The target is the UPF0102 protein COX96_01125, from unclassified Candidatus Omnitrophota.

Target sequence: MTDKKALGKEGEDKAVLYLKNNGYRIIERNFRNKLGEIDVIARHKDCICFVEVRSRQGGSSHGDALESVGPLKQMRLSKLAVSFLKTRDLWGQKARFDVVSVSLSDCIDSVVLIKDAFPVAERYSLQ

Starting minibinder: SEEDDEALFFEILEKMAKAFERTLYEEGIDDPKEQQRLVRIYKKYLIKDLEELLRLKKENPEFVEELYKESIKNADYLAKMYIKNYIRAKQ

Co-folded model of the target and the binder:
């Protein structure tokens, strides 16, 4: 078994549990099209949250989780999010990206949630 | 070709890193040590992004080519967004 695949699945499951315990309602997992994949889509209060899940063996910090989503990945994820909003007729609703960093260890799992880590860039859909 | 892909990789890396450097000052990050650290981090994840795009190009070359064009066109905007998110996260 590949440690990376098992780490990713375990991390995503823990992220979903954490989100549910923090007032998120899961809409969809692993939304995918030709542009790529969004790990988790959820609603939190009046906002649709596109969630990027990062899993690591060992610790990660709050700032480290934010810094780990590069600028081109953010742009690609925004295009995916816009596609989701349009196909589900949710265009008028508030949207954002959240990041969940999961550190898996023998002693204590660490989950860090960064709300509003980066915005959904809508400029591409208007042009 | 592999040679064309490598040249474009470094062109995008150079242009986006330069945009990031000039944007740091505009967004109020004046400390040279902080600037240097942030440039290093931005380049690290930009390289990871570009490596991922090379893999995706095998399956979806048109999308990746469009993304390359947009990254260059929007280099200043992407830098500004990253820096604003960094500043917000420190608060």
């Amino acid at each position: 078994m590949t440690d990376k695949k098992a780490l990713g699945k375990e991390g995503e499951d823990k992220a979903v549990l954490y989100l549910k315990n923090n007032g998120y309602r899961i809409i969809e997992r692993n939304f995918r099209n030709k542009l790529g994949e969004i790990d988790v889509i959820a609603r939190h209060k009046d906002c649709i949250c596109f969630v990027e899940v990062r899993s690591r063996q060992g610790g990660s910090s709050h700032g480290d989780a934010l810094e780990s989503v590069g600028p081109l990945k953010q742009m690609r994820l925004s295009k995916l999010a816009v596609s989701f909003l349009k196909t589900r007729d949710l265009w008028g609703q508030k949207a954002r990206f959240d990041v969940v960093s999961v550190s898996l260890s023998d002693c204590i799992d660490s989950v860090v949630l960064i709300k509003d880590a980066f915005p959904v860039a809508e400029r591409y859909s208007l042009q | 070709s592999e040679e064309d892909d490598e040249a474009l990789f470094f062109e995008i890396l150079e242009k986006m890193a330069k945009a990031f450097e000039r944007t740091l000052y505009e967004e109020g990050i004046d400390d040279p040590k902080e600037q240097q650290r942030l440039v290093r981090i931005y380049k690290k994840y930009l390289i990871k992004d570009l490596e991922e795009l090379l893999r995706l190009k095998k399956e979806n070359p048109e999308f990746v080519e469009e993304l390359y064009k947009e990254s260059i066109k929007n280099a200043d905007y992407l830098a500004k967004m990253y820096i604003k998110n960094y500043i917000r996260a420190k608060q």

All structures and outcomes here are computed, not measured, with each effect judged by comparing predicted interfaces.

Problem 1. The starting design is the first incumbent, meaning the best so far. What does E70A/K73R do in its third helix?

Solution. The pair is predicted to be harmful and is dropped. Binder E70 packed against target M75 and formed a salt bridge with target K79, whereas alanine only grazes the surface. Binder position 73 is peripheral with either side chain. The lost bridge is a plausible cause, though neither substitution is isolated.

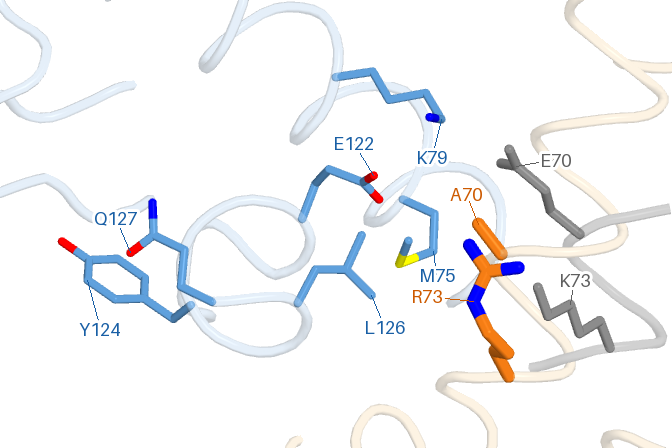
E70A/K73R near target M75, K79, E122 and L126, with old side chains gray, new ones orange and target residues blue. Only one of the repeated predictions is pictured each time, with dashes for its possible hydrogen bonds; the description keeps to bonds found in a majority of the models.

Problem 2. How does E70Q/N74F, in the same helix, compare?

Solution. It is predicted to be helpful and becomes the incumbent. Binder Q70 still packs against target M75, replaces the salt bridge to K79 with a hydrogen bond, and also bonds to the target's Y124 backbone. Binder F74 gives up asparagine's hydrogen bond to target R123 but lies against both R123 and Y124, whose flat groups suit an aromatic ring. Either substitution could supply the gain.

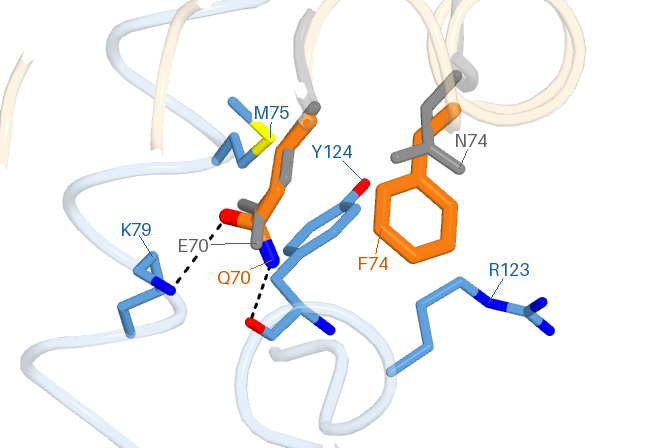
E70Q/N74F with target M75, K79, R123 and Y124.

Problem 3. What follows from M16F/M81S, in the first and third helices?

Solution. The prediction is very harmful, so the incumbent stays. Binder F16 covers target P71 and L72 as methionine did, and binder position 81 only brushes target P119 before and after. These contacts do not explain so large a loss or show which substitution causes it.

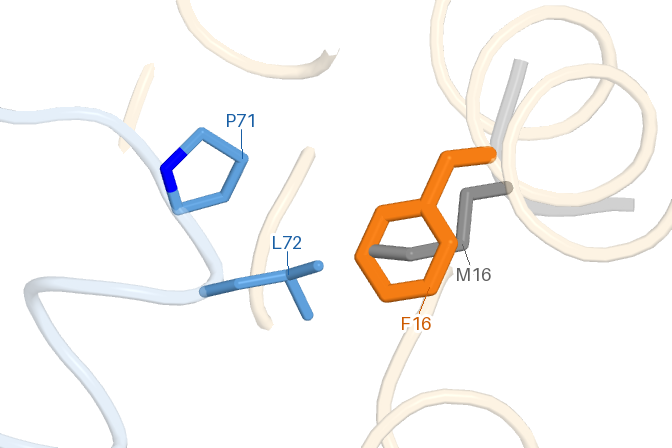
M16F with target P71 and L72.

Problem 4. What is the effect of F63E, early in the third helix?

Solution. This substitution is predicted to be helpful and is carried forward. The phenylalanine lay against target L35, R76 and K79. Glutamate keeps the L35 contact and forms a salt bridge with target K34, while binder L56 and N60 gain packing on that same loop. Pairing with the lysine probably outweighs the lost aromatic contacts.

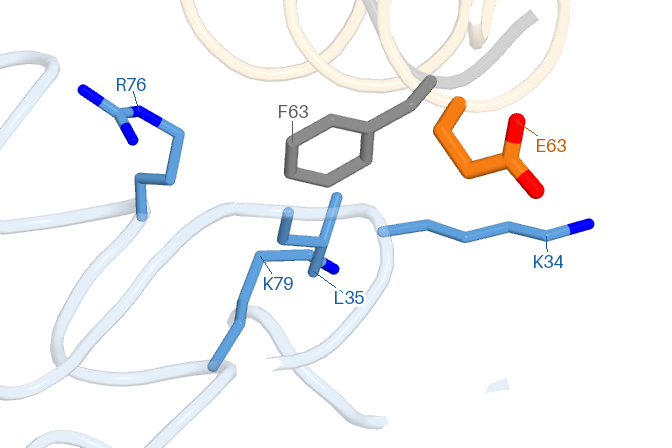
F63E with target K34, L35, R76 and K79.

Problem 5. How does M16Y fare in the first helix?

Solution. It is predicted to be very harmful and is discarded. Tyrosine still meets target P71 and L72, but binder E63 loses its packing on target L35, and binder Q70 on target M75. A rigid ring may seat the binder less well than flexible methionine, which would also fit trial 3.

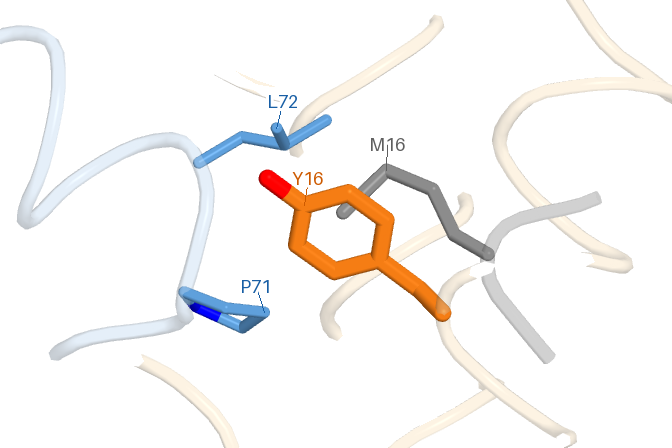
M16Y with target P71 and L72.

Problem 6. What does F74M do midway along the third helix?

Solution. Methionine is predicted to be harmful, so F74 remains. The side chain leaves target R123 and Y124 for M75 and A121, and binder Q70 loses its hold on target M75 and the Y124 backbone. Hydrophobicity alone seems insufficient here.

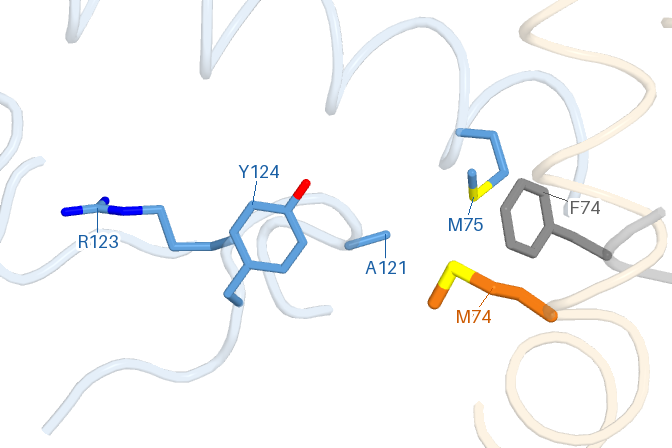
F74M with target M75, A121, R123 and Y124.

Problem 7. What happens with D49W in the second helix?

Solution. The substitution is predicted to be very harmful and is set aside. Binder D49 nestles against target G70, L72 and K73 and hydrogen-bonds to the backbone of the latter two. Backbone NH groups at the start of a helix are natural partners for a small carboxylate, and tryptophan cannot accept such bonds. The variant has no reliably placed complex, so its contacts are unknown.

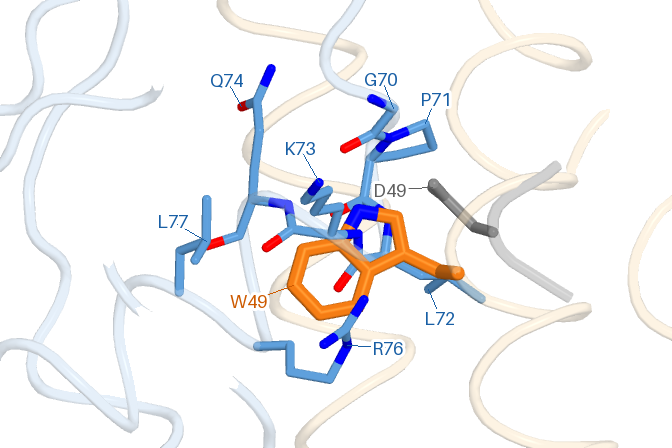
D49W laid onto the incumbent's pose, near target G70, P71, L72 and K73.

Problem 8. Does Y77H, in the third helix, change the outcome?

Solution. It is predicted to be harmless but no better, and Y77 is kept. Histidine preserves the packing on target R123 and Y124 and adds hydrogen bonds to both. Either ring apparently serves, and extra polar contacts need not bring a gain.

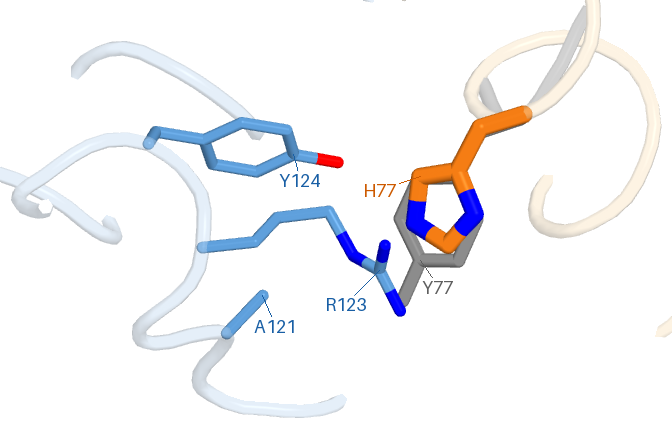
Y77H with target A121, R123 and Y124.

Problem 9. How does the third helix respond to F74R?

Solution. Arginine is predicted to be harmful and is not retained. It abandons target R123 and Y124 for M75 and L126, and binder Q70 loses the same contacts as in trial 6. Charge repulsion from target R123 may contribute, but neutral methionine also moved away, so leaving this patch is the likelier shared cause.

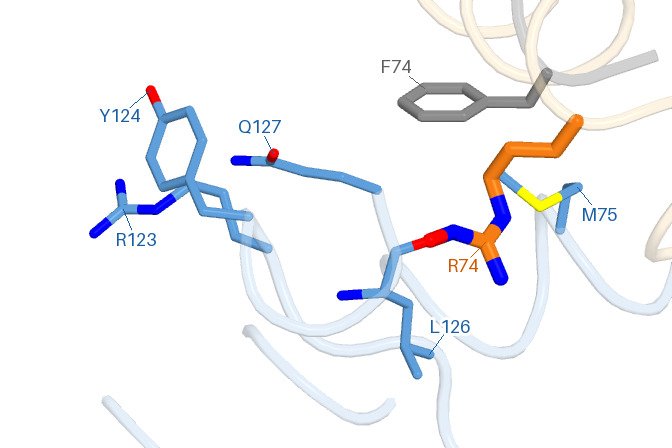
F74R with target M75, R123, Y124 and L126.

Problem 10. What comes of E63K/L67I, a turn apart in the third helix?

Solution. Together they are predicted to be harmful, leaving the incumbent in place. Binder K63 keeps target L35 but cannot form the salt bridge with K34. Binder L67 touched target L35, M75 and K79, whereas isoleucine touches R76 and K79. Both the charge reversal and the altered packing could matter.

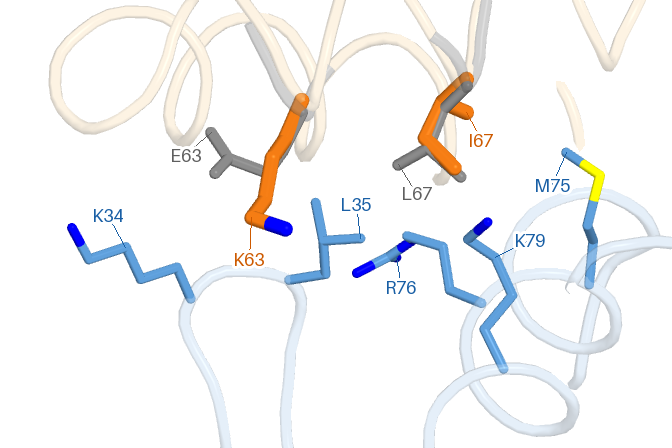
E63K/L67I with target K34, L35, M75, R76 and K79.

Problem 11. What about F74D at the third helix's midpoint?

Solution. Aspartate is predicted to be harmless, roughly matching the incumbent without replacing it. It trades ring packing for a salt bridge with target R123, and both packs against and hydrogen-bonds to target Y124. Alongside trials 6 and 9, this suggests that engaging these residues matters more than being aromatic.

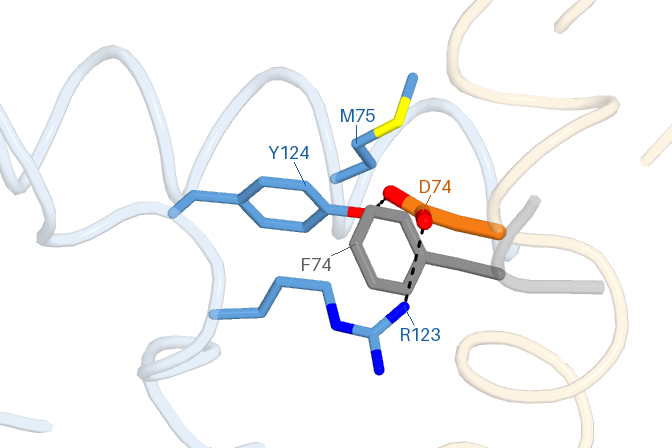
F74D with target M75, R123 and Y124.

Problem 12. How does D49Q affect the second helix's interface?

Solution. The predicted effect is very harmful, and D49 stays. Glutamine still touches target L72 and K73, but loses the bonds to their backbone and bonds to target R76 instead. The longer, neutral side chain seems unable to cap the target helix as aspartate does.

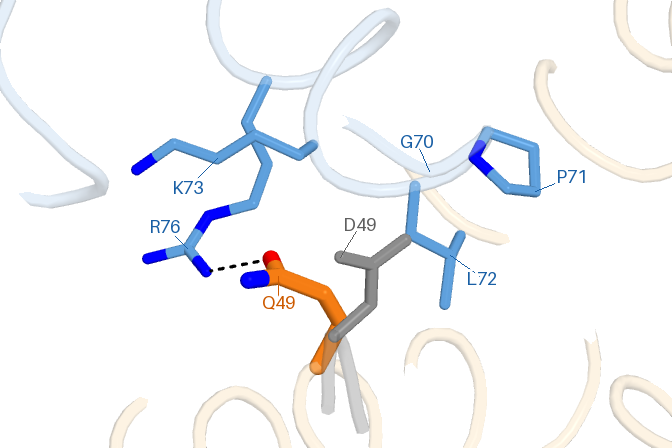
D49Q with target G70, L72, K73 and R76.

Problem 13. What does N85S do late in the third helix?

Solution. Serine is predicted to be helpful and joins the incumbent. It keeps asparagine's hydrogen bond to the target's A117 backbone. Elsewhere, binder Y82 gains a bond to the target's E67 backbone, binder Y77 reaches target A121, and binder K48 is no longer near the like-charged target R54. A shorter side chain may let the binder settle better, though its own contact does not explain the gain.

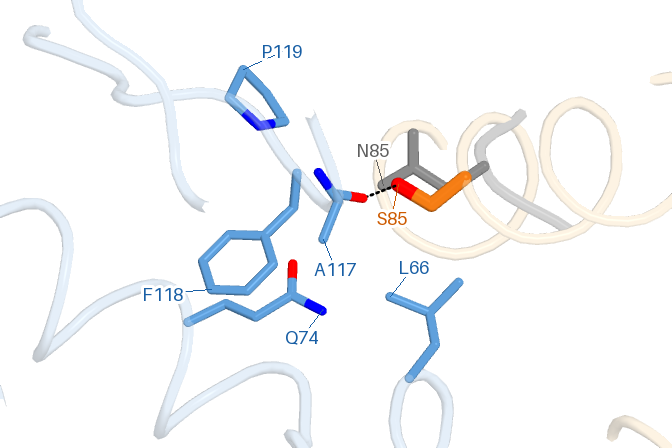
N85S with target L66, A117, F118 and P119.

Problem 14. Does E63D make a difference early in that helix?

Solution. The shorter acid is predicted to be harmless, with no clear advantage, so E63 remains. Aspartate retains the salt bridge with target K34 and the packing on L35. Charge appears to count for more than length.

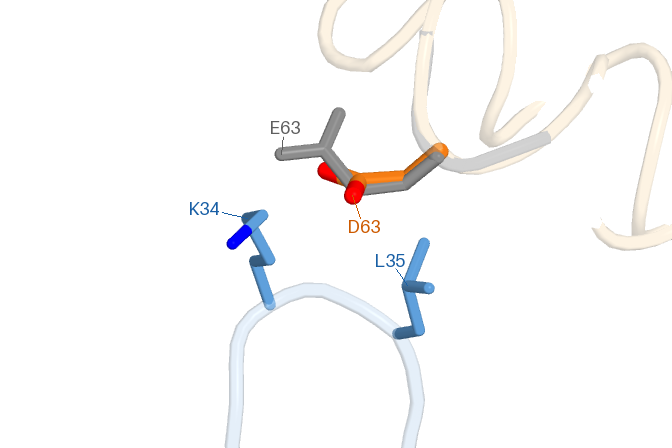
E63D with target K34 and L35.

Problem 15. How does Y45G/Q70E, in the second and third helices, perform?

Solution. This pair is predicted to be harmful and is not adopted. Binder Y45 hydrogen-bonded to target D64 and packed against target E67 and S68; glycine loses all of this and also tends to weaken helices. Binder E70 restores the salt bridge with target K79 but lacks the Y124 backbone bond. Their separate costs are unknown.

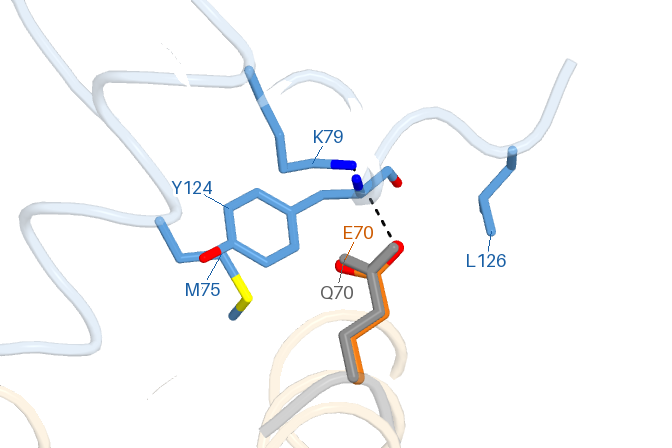
Q70E with target M75, K79, Y124 and L126.

Problem 16. What is the result of D49L in the second helix?

Solution. Leucine is predicted to be very harmful and is dropped. No dependable binding pose emerges. Although branched like aspartate, leucine cannot hydrogen-bond to the target's L72 and K73 backbone, and every replacement tried here lacks that capping interaction.

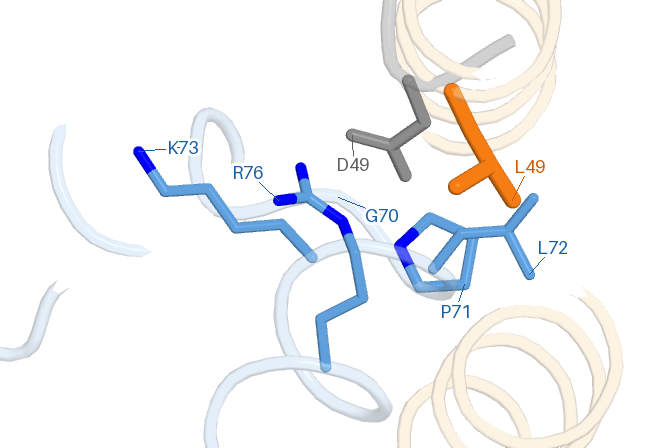
D49L laid onto the incumbent's pose, near target G70, L72, K73 and R76.

Problem 17. What does L53P/Y82R do in the second and third helices?

Solution. The combination is predicted to be very harmful, and the incumbent holds. Binder position 53 has little target contact either way, but proline could distort its helix. Binder R82 loses tyrosine's bond to the target's E67 backbone and finds no consistent partner. Binder M16, I41 and Y45 also lose packing, and either substitution might be responsible.

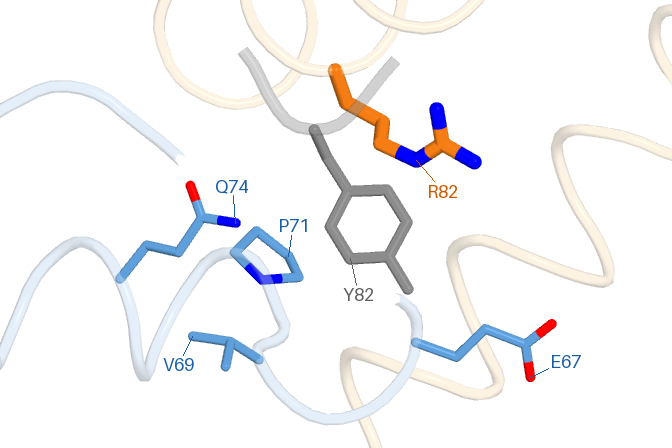
Y82R with target E67, V69, P71 and Q74.

Problem 18. How does E63F, restoring the original third-helix residue, compare?

Solution. The reversion is predicted to be harmful, so E63 is kept. Phenylalanine again lies against target L35, R76 and K79, but the salt bridge to K34 disappears, as does binder N60's packing on that lysine. This mirrors trial 4 and supports an acid here.

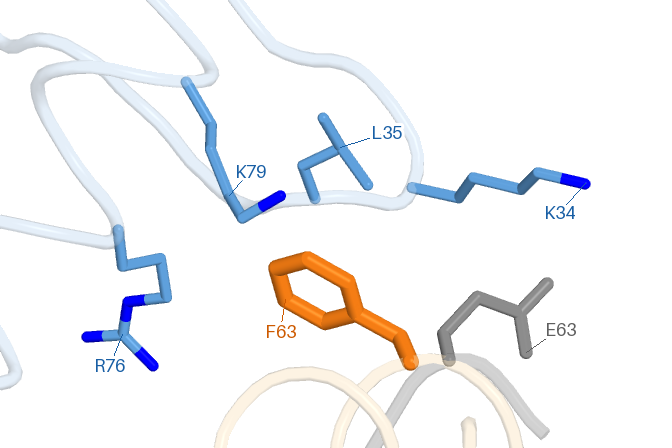
E63F with target K34, L35, R76 and K79.

The best design carries F63E/E70Q/N74F/N85S. It is predicted to be far better than the start, and its interface is modelled with confidence.

Final sequence: SEEDDEALFFEILEKMAKAFERTLYEEGIDDPKEQQRLVRIYKKYLIKDLEELLRLKKENPEEVEELYKQSIKFADYLAKMYIKSYIRAKQ

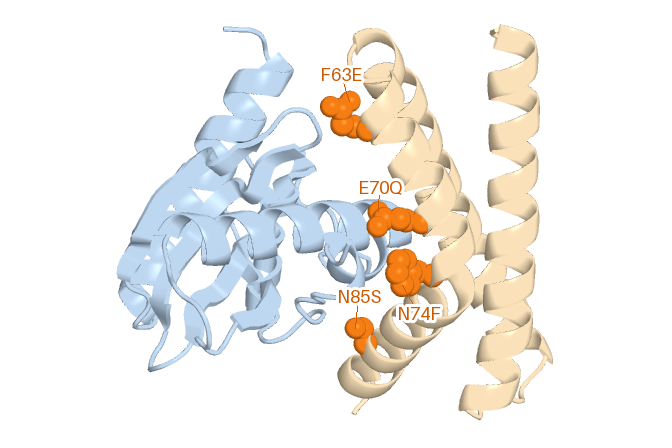
The final complex, with the target pale blue, the binder pale orange and side chains that differ from the start as orange spheres.

The predictions favor a binder with aspartate at 49, bonding to the target's L72 and K73 backbone, and methionine at 16, covering target P71 and L72 alongside binder L46. They favor an acid at binder 63 for target K34, and phenylalanine or aspartate at 74 with tyrosine or histidine at 77 for target R123 and Y124. Serine at binder 85 suits the target's A117 backbone. Binder Y45, L67, Q70 and Y82 also make useful-looking contacts, though each was changed only in pairs. The predictions argue against replacing binder D49, placing an aromatic ring at 16, losing the acid at 63, or using long, flexible side chains at 74 that stray from target R123 and Y124.